The starting design is a 63-residue minibinder that lays its strands against a staphopain proregion domain-containing protein from Enterococcus faecium. Every structure and binding outcome described here is computed, not measured.

Target sequence: MIGIFSIGITNTYASENSNFNINSQPIEEQAINFAKTDFEHSITSILLMENNTETDINYTLGSPFKMLDGENTANSSIFFPVFSDADNTIKYIYTVKKNTNGEYSGSISQFLAKELQNLVDSNITDTTLFFQDNSIYYSDNGQIKLLWKSPLSTEKNGVSSFTEKNDLISVNIKNKSELLTT

Starting binder: MEKIKYIEVNGVKVKVRILYDDDDNLHVKLSAKGATPTYYSSDEDLDEVEIFFEGENLVIKVK

Structure prediction before any mutation:
Amino acid sequence: MIGIFSIGITNTYASENSNFNINSQPIEEQAINFAKTDFEHSITSILLMENNTETDINYTLGSPFKMLDGENTANSSIFFPVFSDADNTIKYIYTVKKNTNGEYSGSISQFLAKELQNLVDSNITDTTLFFQDNSIYYSDNGQIKLLWKSPLSTEKNGVSSFTEKNDLISVNIKNKSELLTT
Amino acid sequence: MEKIKYIEVNGVKVKVRILYDDDDNLHVKLSAKGATPTYYSSDEDLDEVEIFFEGENLVIKVK
């Protein structure tokens, strides 16, 4: 049972109807535990700084994933989709990073949220995400496709393959992390 | 009370909006031309964070 208490609403059905999975390096439990506490502060920042008076909108933190990267292994960002409870779509990406002292920090942005939702709505069942040359790519049946392109990208050489990684796990990001709403 | 600072990251001007709430928690919004805004909160001061770009993505993390 996902640990969201809502009288009259129990949504155990959504994860069984999703065939969308991201192949990811394993996510350490400490990062997930940090996110469960820190995420509410990030949402509060949005409400406070955007003068948002809609106090009844709730957000739920989905299951996290990592992107593969070709050269930036020291910067292993952990991405959590942030779902609106109003329509169950991804509105934000919550990102956790770890510094060299082992301390976690989190931030939240609309970066990548729409593009990721488009993948969730597609017929793709399994994908791997890649960060390379300031752009993000995804795999579709062995083909590498552009997901998000930075204006700073030097894409002239295009990405045709990625470095295979062993020990990937399959993450259904629509499975919501247990985040108690209080 | 909100404060506004501007910093330069790799030649790009970044607007930093800073707000302390009633419990003295720090709230920060980063924005720059061509980037999606990024929000951060902490019970620590702003001097404890690193701000940089990953493509268009404005990133903030504890140093």
């Amino acid at each position: 049972m996902i640990g969201i208490f809502s009288i009259g609403i129990t949504n155990t059905y959504a994860s069984e109807n999703s065939n969308f999975n991201i192949n990811s390096q394993p996510i350490e439990e400490q990062a997930i535990n940090f996110a469960k506490t820190d995420f509410e502060h990030s949402i509060t920042s949005i409400l406070l700084m955007e003068n948002n008076t809609e106090t009844d909108i709730n957000y739920t933190l989905g299951s996290p994933f990592k992107m593969l990267d070709g050269e930036n292994t020291a910067n292993s960002s952990i991405f959590f989709p942030v779902f609106s409870d109003a329509d169950n779509t991804i509105k934000y990406i919550y990102t956790v990073k770890k510094n060299t002292n082992g301390e976690y920090s989190g931030s939240i942005s609309q970066f990548l949220a729409k593009e990721l939702q488009n993948l969730v709505d597609s017929n793709i069942t399994d994908t791997t995400l890649f960060f390379q040359d300031n752009s993000i790519y995804y795999s579709d049946n062995g083909q590498i496709k552009l997901l998000w392109k930075s204006p700073l990208s030097t894409e002239k050489n295009g990405v045709s393959s990625f470095t295979e990684k062993n020990d990937l796990i399959s993450v259904n990001i629509k499975n919501k992390s247990e985040l108690l709403t209080t | 009370m909100e404060k506004i600072k501007y910093i330069e990251v790799n030649g790009v001007k970044v607007k930093v909006r800073i707000l302390y709430d009633d419990d003295d928690n720090l709230h920060v919004k980063l924005s720059a031309k061509g980037a999606t805004p990024t929000y951060y909160s902490s019970d620590e001061d702003l001097d404890e964070v690193e701000i940089f770009f990953e493509g268009e993505n404005l990133v903030i993390k504890v140093k």

The binder's Y39, on strand 4, pairs its backbone with target I108, while its side chain rests against S45, I46 and E50 on a target helix. Binder R17, L19, H27 and K29 gather around M49 of that helix, with R17 and K29 forming salt bridges to target E50. Elsewhere, binder E54 pairs with target K97, and binder E56 lies against target W148 and P151. Each trial alters the best design so far, called the parent sequence.

Trial 1 changes D to G at position 24, E to K at position 56 and N to I at position 57. Owing to these changes, the complex is predicted to weaken. In the parent, E56 and N57 on strand 6 touch target W148, P151 and F111, while D24 has no lasting contact. The variant cannot be placed reliably on the target, so the cause stays open.

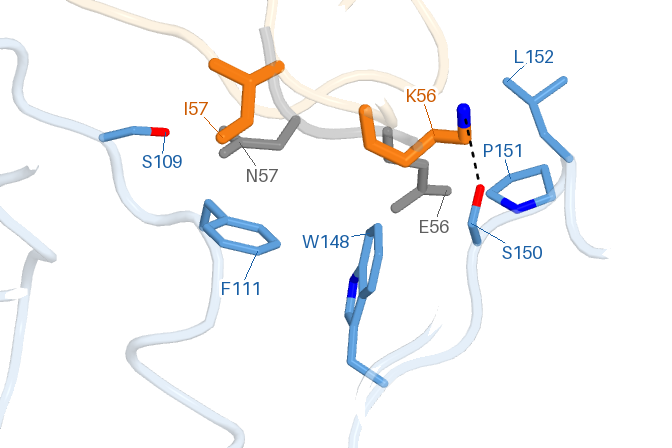
E to K at position 56 and N to I at position 57 near target F111, W148 and P151, with old side chains gray, new ones orange and target residues blue. The close-ups each come from a single predicted structure, whose polar contacts are dashed; the description keeps to bonds found in a majority of the models.

In trial 2, L to V at position 19 likely leaves complex formation about the same, by prediction. The shorter side chain on strand 2 keeps target L48 but loses M49. Binder Y39 picks up target M49, which may compensate. The parent sequence stays.

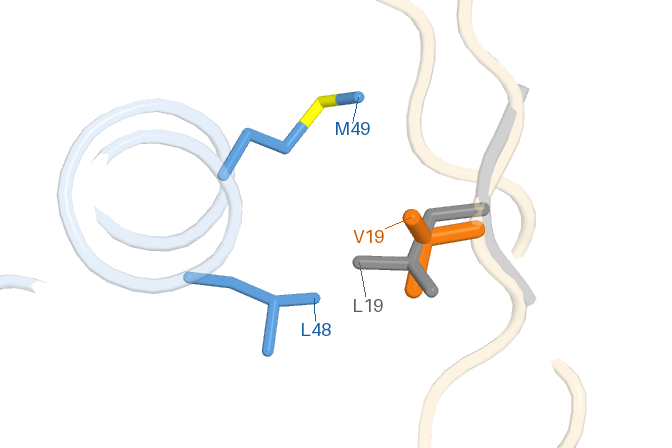
L to V at position 19, beside target L48 and M49.

For trial 3, swap in T to P at position 36, Y to F at position 40 and E to K at position 56, and the design is expected to bind much like the parent sequence. Binder P36 still meets target Q110 and F111, and binder K56 still meets target W148 and P151. Binder F40 only grazes the surface, and binder R17 loses its salt bridge. The set is not adopted.

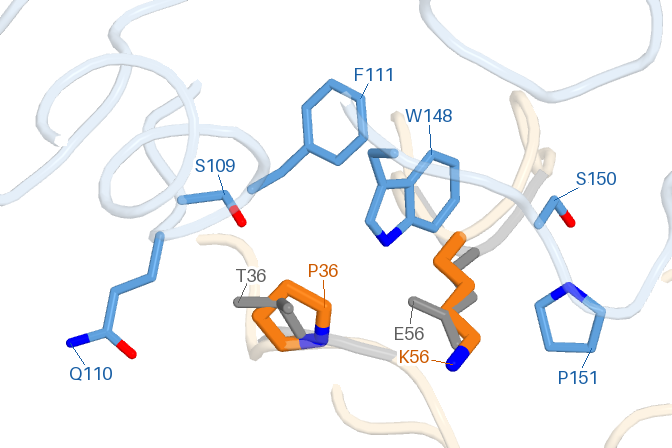
E to K at position 56 and T to P at position 36, with target Q110, F111, W148 and P151.

In trial 4, our model estimates that Y to L at position 40 diminishes binding. The leucine keeps the backbone hydrogen bond to target S45 and adds contact with target S107, but binder V62 loses its backbone bond to target S105. An aromatic ring may seat strand 4 better.

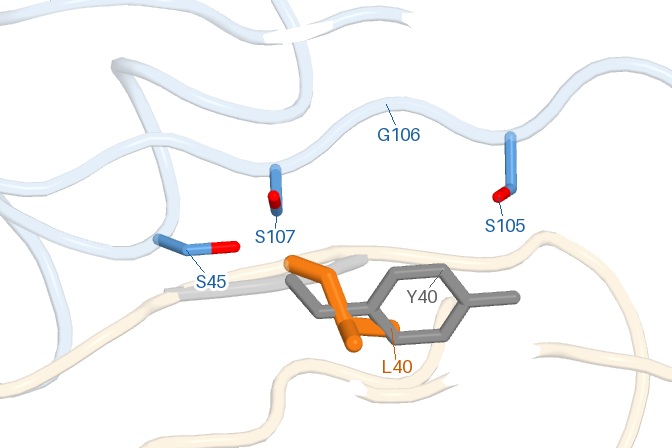
Y to L at position 40, with target S45, S105, G106 and S107.

When it comes to trial 5, K to N at position 29, predicted binding gets worse. The lysine on strand 3 lies against target M49 and forms a salt bridge with target E50. Short, neutral asparagine keeps only the M49 contact, so the lost charge pair is a plausible cause.

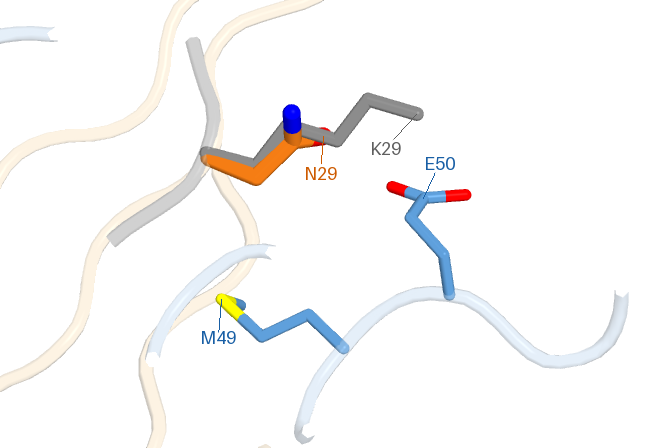
K to N at position 29, beside target M49 and E50.

Trial 6 combines I to G at position 18, L to A at position 19 and H to F at position 27. Benchmarked against the parent sequence, it ranks far lower for predicted binding, and no reliable pose emerges. Phenylalanine cannot reproduce the histidine's hydrogen bond to target S45, alanine offers little to target L48 and M49, and glycine may loosen strand 2. Any of these could contribute.

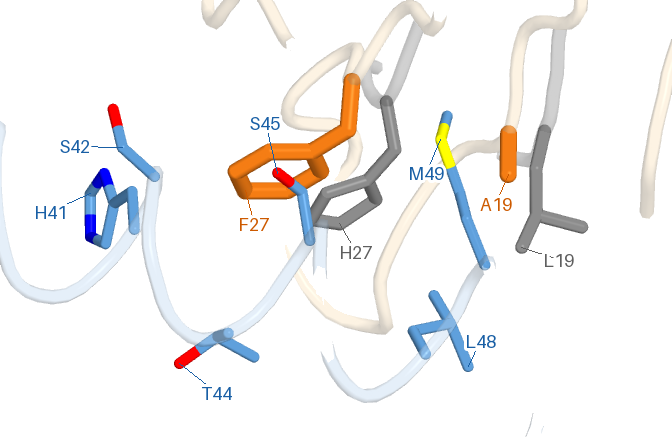
H to F at position 27 and L to A at position 19, with target T44, S45, L48 and M49.

Trial 7 changes T to P at position 36, Y to F at position 40 and S to Y at position 41. Owing to this set, the modelled complex strengthens greatly, and the variant becomes the parent sequence. Binder P36 retains target Q110 and F111, while binder F40 keeps the backbone bond to target S45 and adds target S107. Binder Y41 rests on target H41, without the serine's hydrogen bond. Proline may steady the loop and the rings may fit the surface better, but no single change can claim the gain.

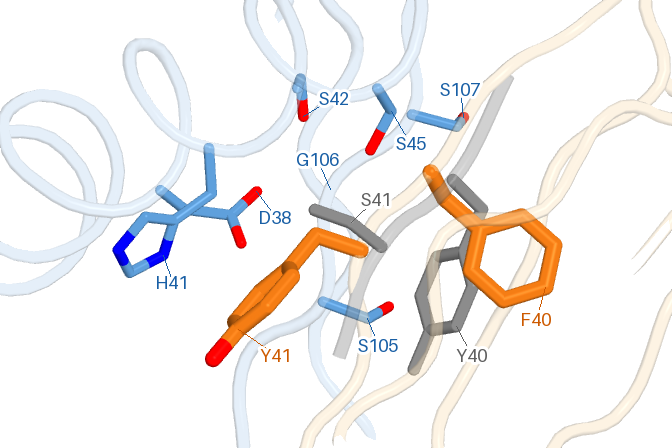
S to Y at position 41 and Y to F at position 40, with target D38, H41, S45 and S107.

In trial 8, our model estimates that E to K at position 56 sharply diminishes binding. The lysine keeps target W148 but loses P151, the binder shifts, and its F40 parts from target S45 and S107. The same change was part of a neutral set in trial 3, so its effect seems to depend on the surrounding sequence.

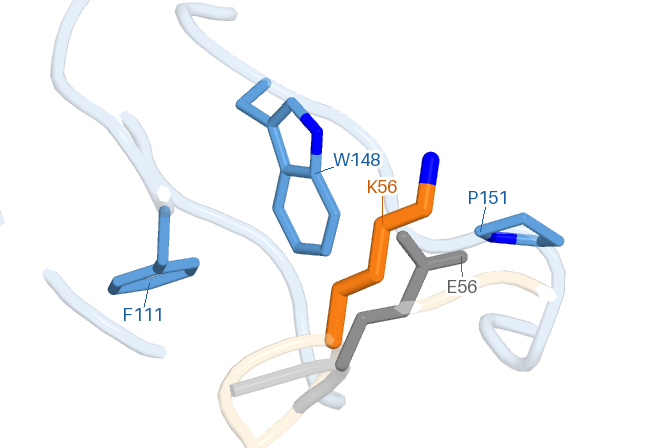
E to K at position 56, with target F111, W148 and P151.

When it comes to trial 9, with F to Y at position 40, E to D at position 54 and E to F at position 56, predicted binding gets much worse. Binder F56 reaches an aromatic patch of target F79, F111, F131 and W148. However, binder Y40 loses its backbone bond to target S45, and the shorter D54 keeps the salt bridge to target K97 but drops the hydrogen bond to target S77. The new aromatic contacts apparently do not offset the other effects.

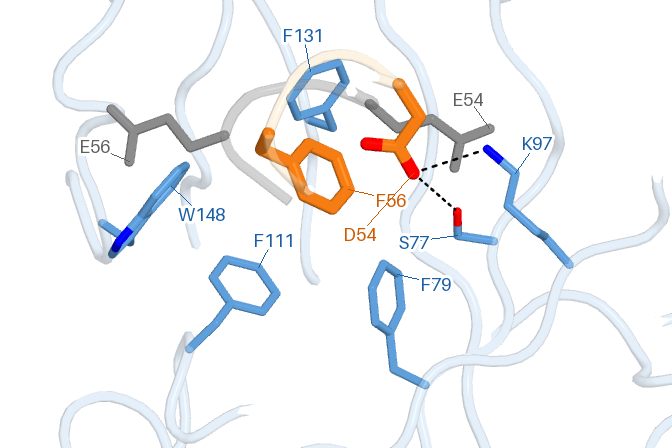
E to F at position 56 and E to D at position 54 near target S77, F79, K97 and W148, with the old binder overlaid on the new pose.

Trial 10 brings Y to G at position 41, F to Y at position 52 and V to F at position 59. Against the parent sequence, it ranks far lower for computed binding. Binder Y52 adds a hydrogen bond to target K97, and binder F59 reaches target T95 and K97. Glycine gives up the packing on target H41 and may make strand 4 too flexible, though its share of the loss is unknown.

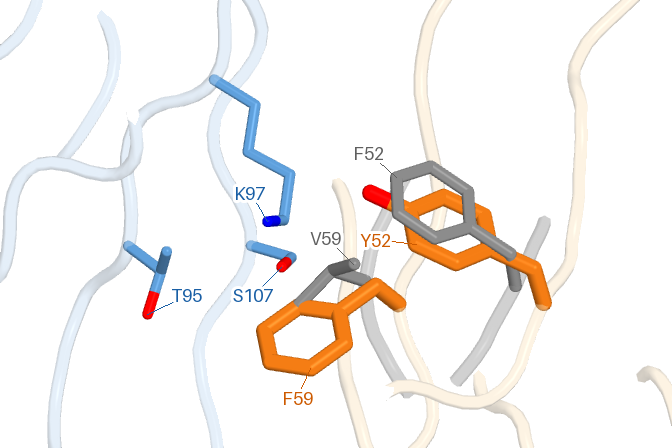
V to F at position 59 and F to Y at position 52, with target T95, K97 and S107.

In trial 11, owing to P to I at position 37, the complex is predicted to weaken greatly. The parent's proline only skims the target. Isoleucine makes a backbone hydrogen bond to target S109, while neighboring binder P36 loses target Q110. These small differences hardly explain the drop, which suggests that proline matters for the loop's shape.

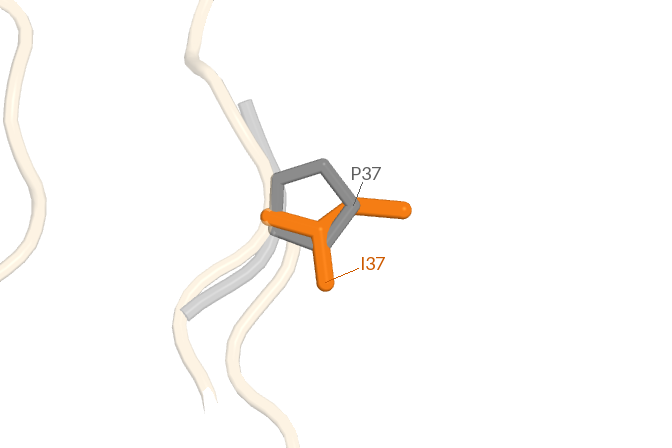
P to I at position 37, with no target residue near enough to draw.

In trial 12, combining P to I at position 36, Y to W at position 41 and E to Y at position 54 likely disfavors complex formation, by a large predicted margin. Binder I36 loses target F111, binder W41 adds a hydrogen bond to target D38, and binder Y54 trades target S77 and K97 for W148. Binder Y39 also stops packing against target I108, hinting at a poorer fit along strand 4.

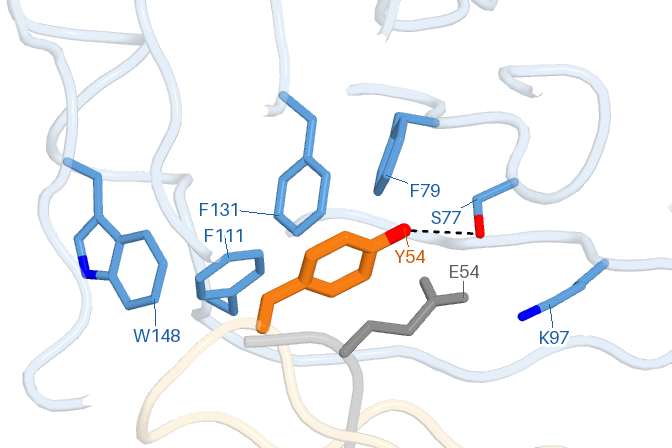
E to Y at position 54, with target S77, F79, K97 and W148.

For trial 13, swap in L to K at position 19, V to L at position 28 and Y to F at position 41, and the design ends up a weaker predicted binder. Each keeps its partners: K19 lies on target L48 and M49, L28 brushes target M49, and F41 meets target H41. A charge beside hydrophobic residues or the missing hydroxyl could be costly, but the contacts do not settle it.

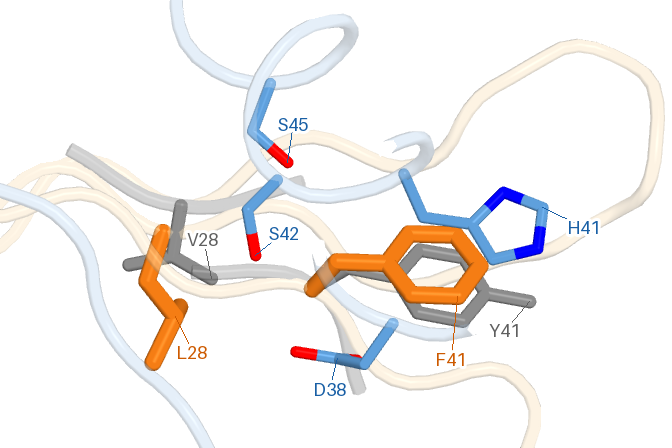
Y to F at position 41 and V to L at position 28, with target D38, H41, S42 and S45.

In trial 14, our model estimates that E to L at position 54 boosts binding, and this variant becomes the parent sequence. The loop residue gives up target S77 and K97 to nestle against target W148, P151 and L152, with a backbone hydrogen bond to target S150. The binder shifts, bringing its V9, N10 and V12 to target L152, while its F40 leaves target S45 and S107. Covering this hydrophobic patch plausibly outweighs the lost polar bonds.

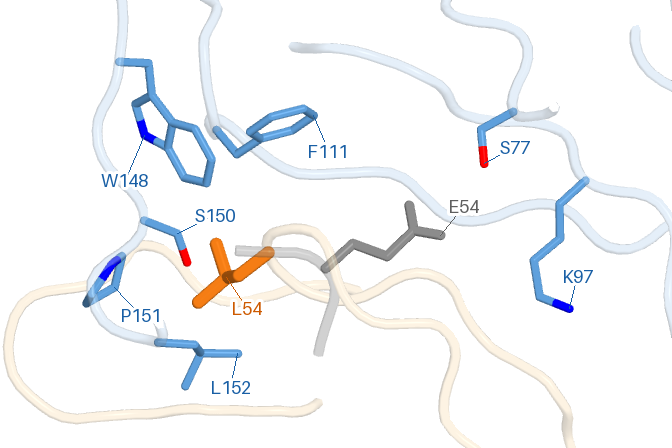
E to L at position 54, with target S77, K97, W148, P151 and L152.

When it comes to trial 15, G to Y at position 55, predicted binding stays about where it was. The loop glycine makes little contact, whereas tyrosine reaches many target residues, including F79, F111, F131 and W148. Binder N10 loses its hydrogen bond to target L152 and other contacts rearrange, so gains and losses may cancel. The parent sequence keeps its glycine.

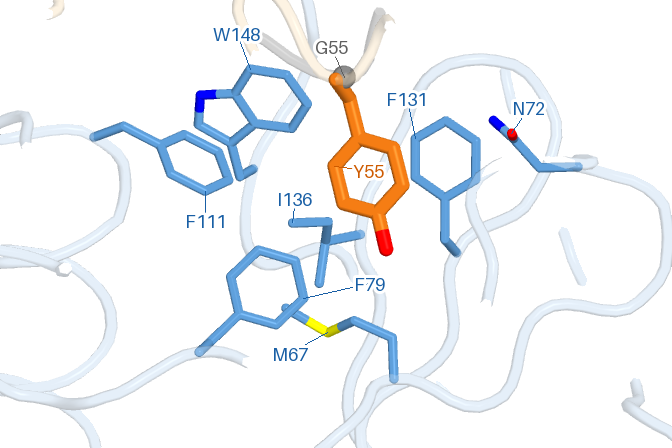
G to Y at position 55, with target M67, F79, F111, F131 and W148.

Trial 16 makes A to Y at position 35, F to L at position 52 and F to E at position 53. Benchmarked against the parent sequence, it ranks far lower for predicted binding. Binder Y35 adds target L152, but binder L52 loses the phenylalanine's hold on target F79, T95 and F111. Binder E53 leaves target L152 for a salt bridge with target K97, and the pose moves. Losing both rings from strand 5 is a reasonable, though unisolated, explanation.

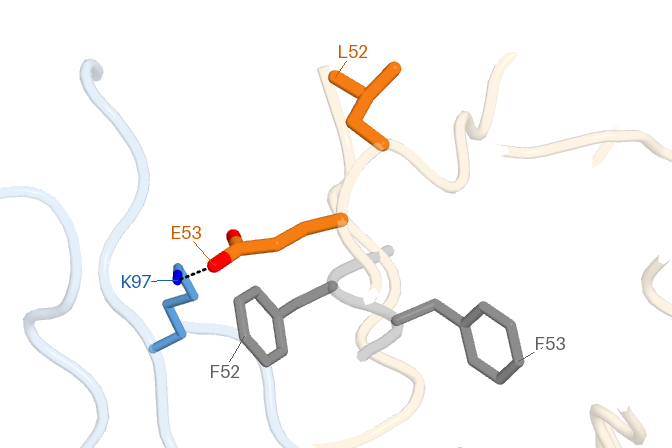
F to L at position 52 and F to E at position 53 near target K97, with the old binder overlaid on the new pose.

The best design comes from trial 14. It carries T to P at position 36, Y to F at position 40, S to Y at position 41 and E to L at position 54. Its interface is modelled with confidence, and its predicted binding is far better than that of the start.

Final binder: MEKIKYIEVNGVKVKVRILYDDDDNLHVKLSAKGAPPTYFYSDEDLDEVEIFFLGENLVIKVK

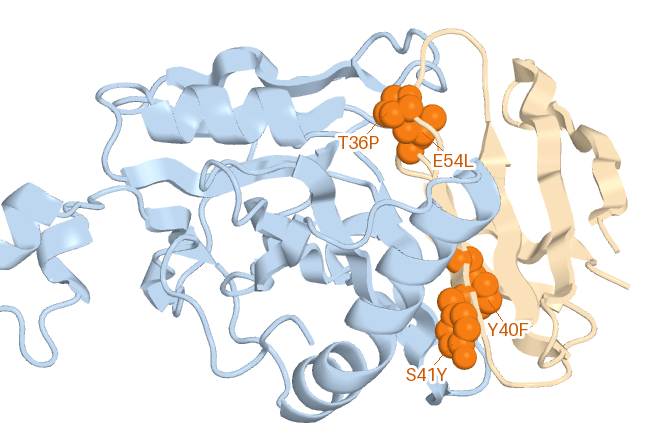
The whole final complex, with the target pale blue, the binder pale orange and side chains that differ from the start as orange spheres.

The predictions favor a binder that holds both the target helix from H41 to E50 and the hydrophobic patch at target W148, P151 and L152. Along the helix, that means a hydrophobic residue at binder position 19, H27 bonding to target S45, and a positive K29 facing target E50. In the middle, binder Y39 pairs with target I108, flanked by prolines at 36 and 37 and by aromatic F40 and Y41. At the patch, the favored binder has L54 supported by F53, with F52 against target F79 and F111.

The predictions disfavor removing the charge at binder position 29, the proline at 37 or the ring at 40, and they make lysine at 56 risky. They also caution against adding bulk just to gain contacts, since designs placing a new ring at binder position 55 or 56 on the target's aromatic patch bring no computed improvement.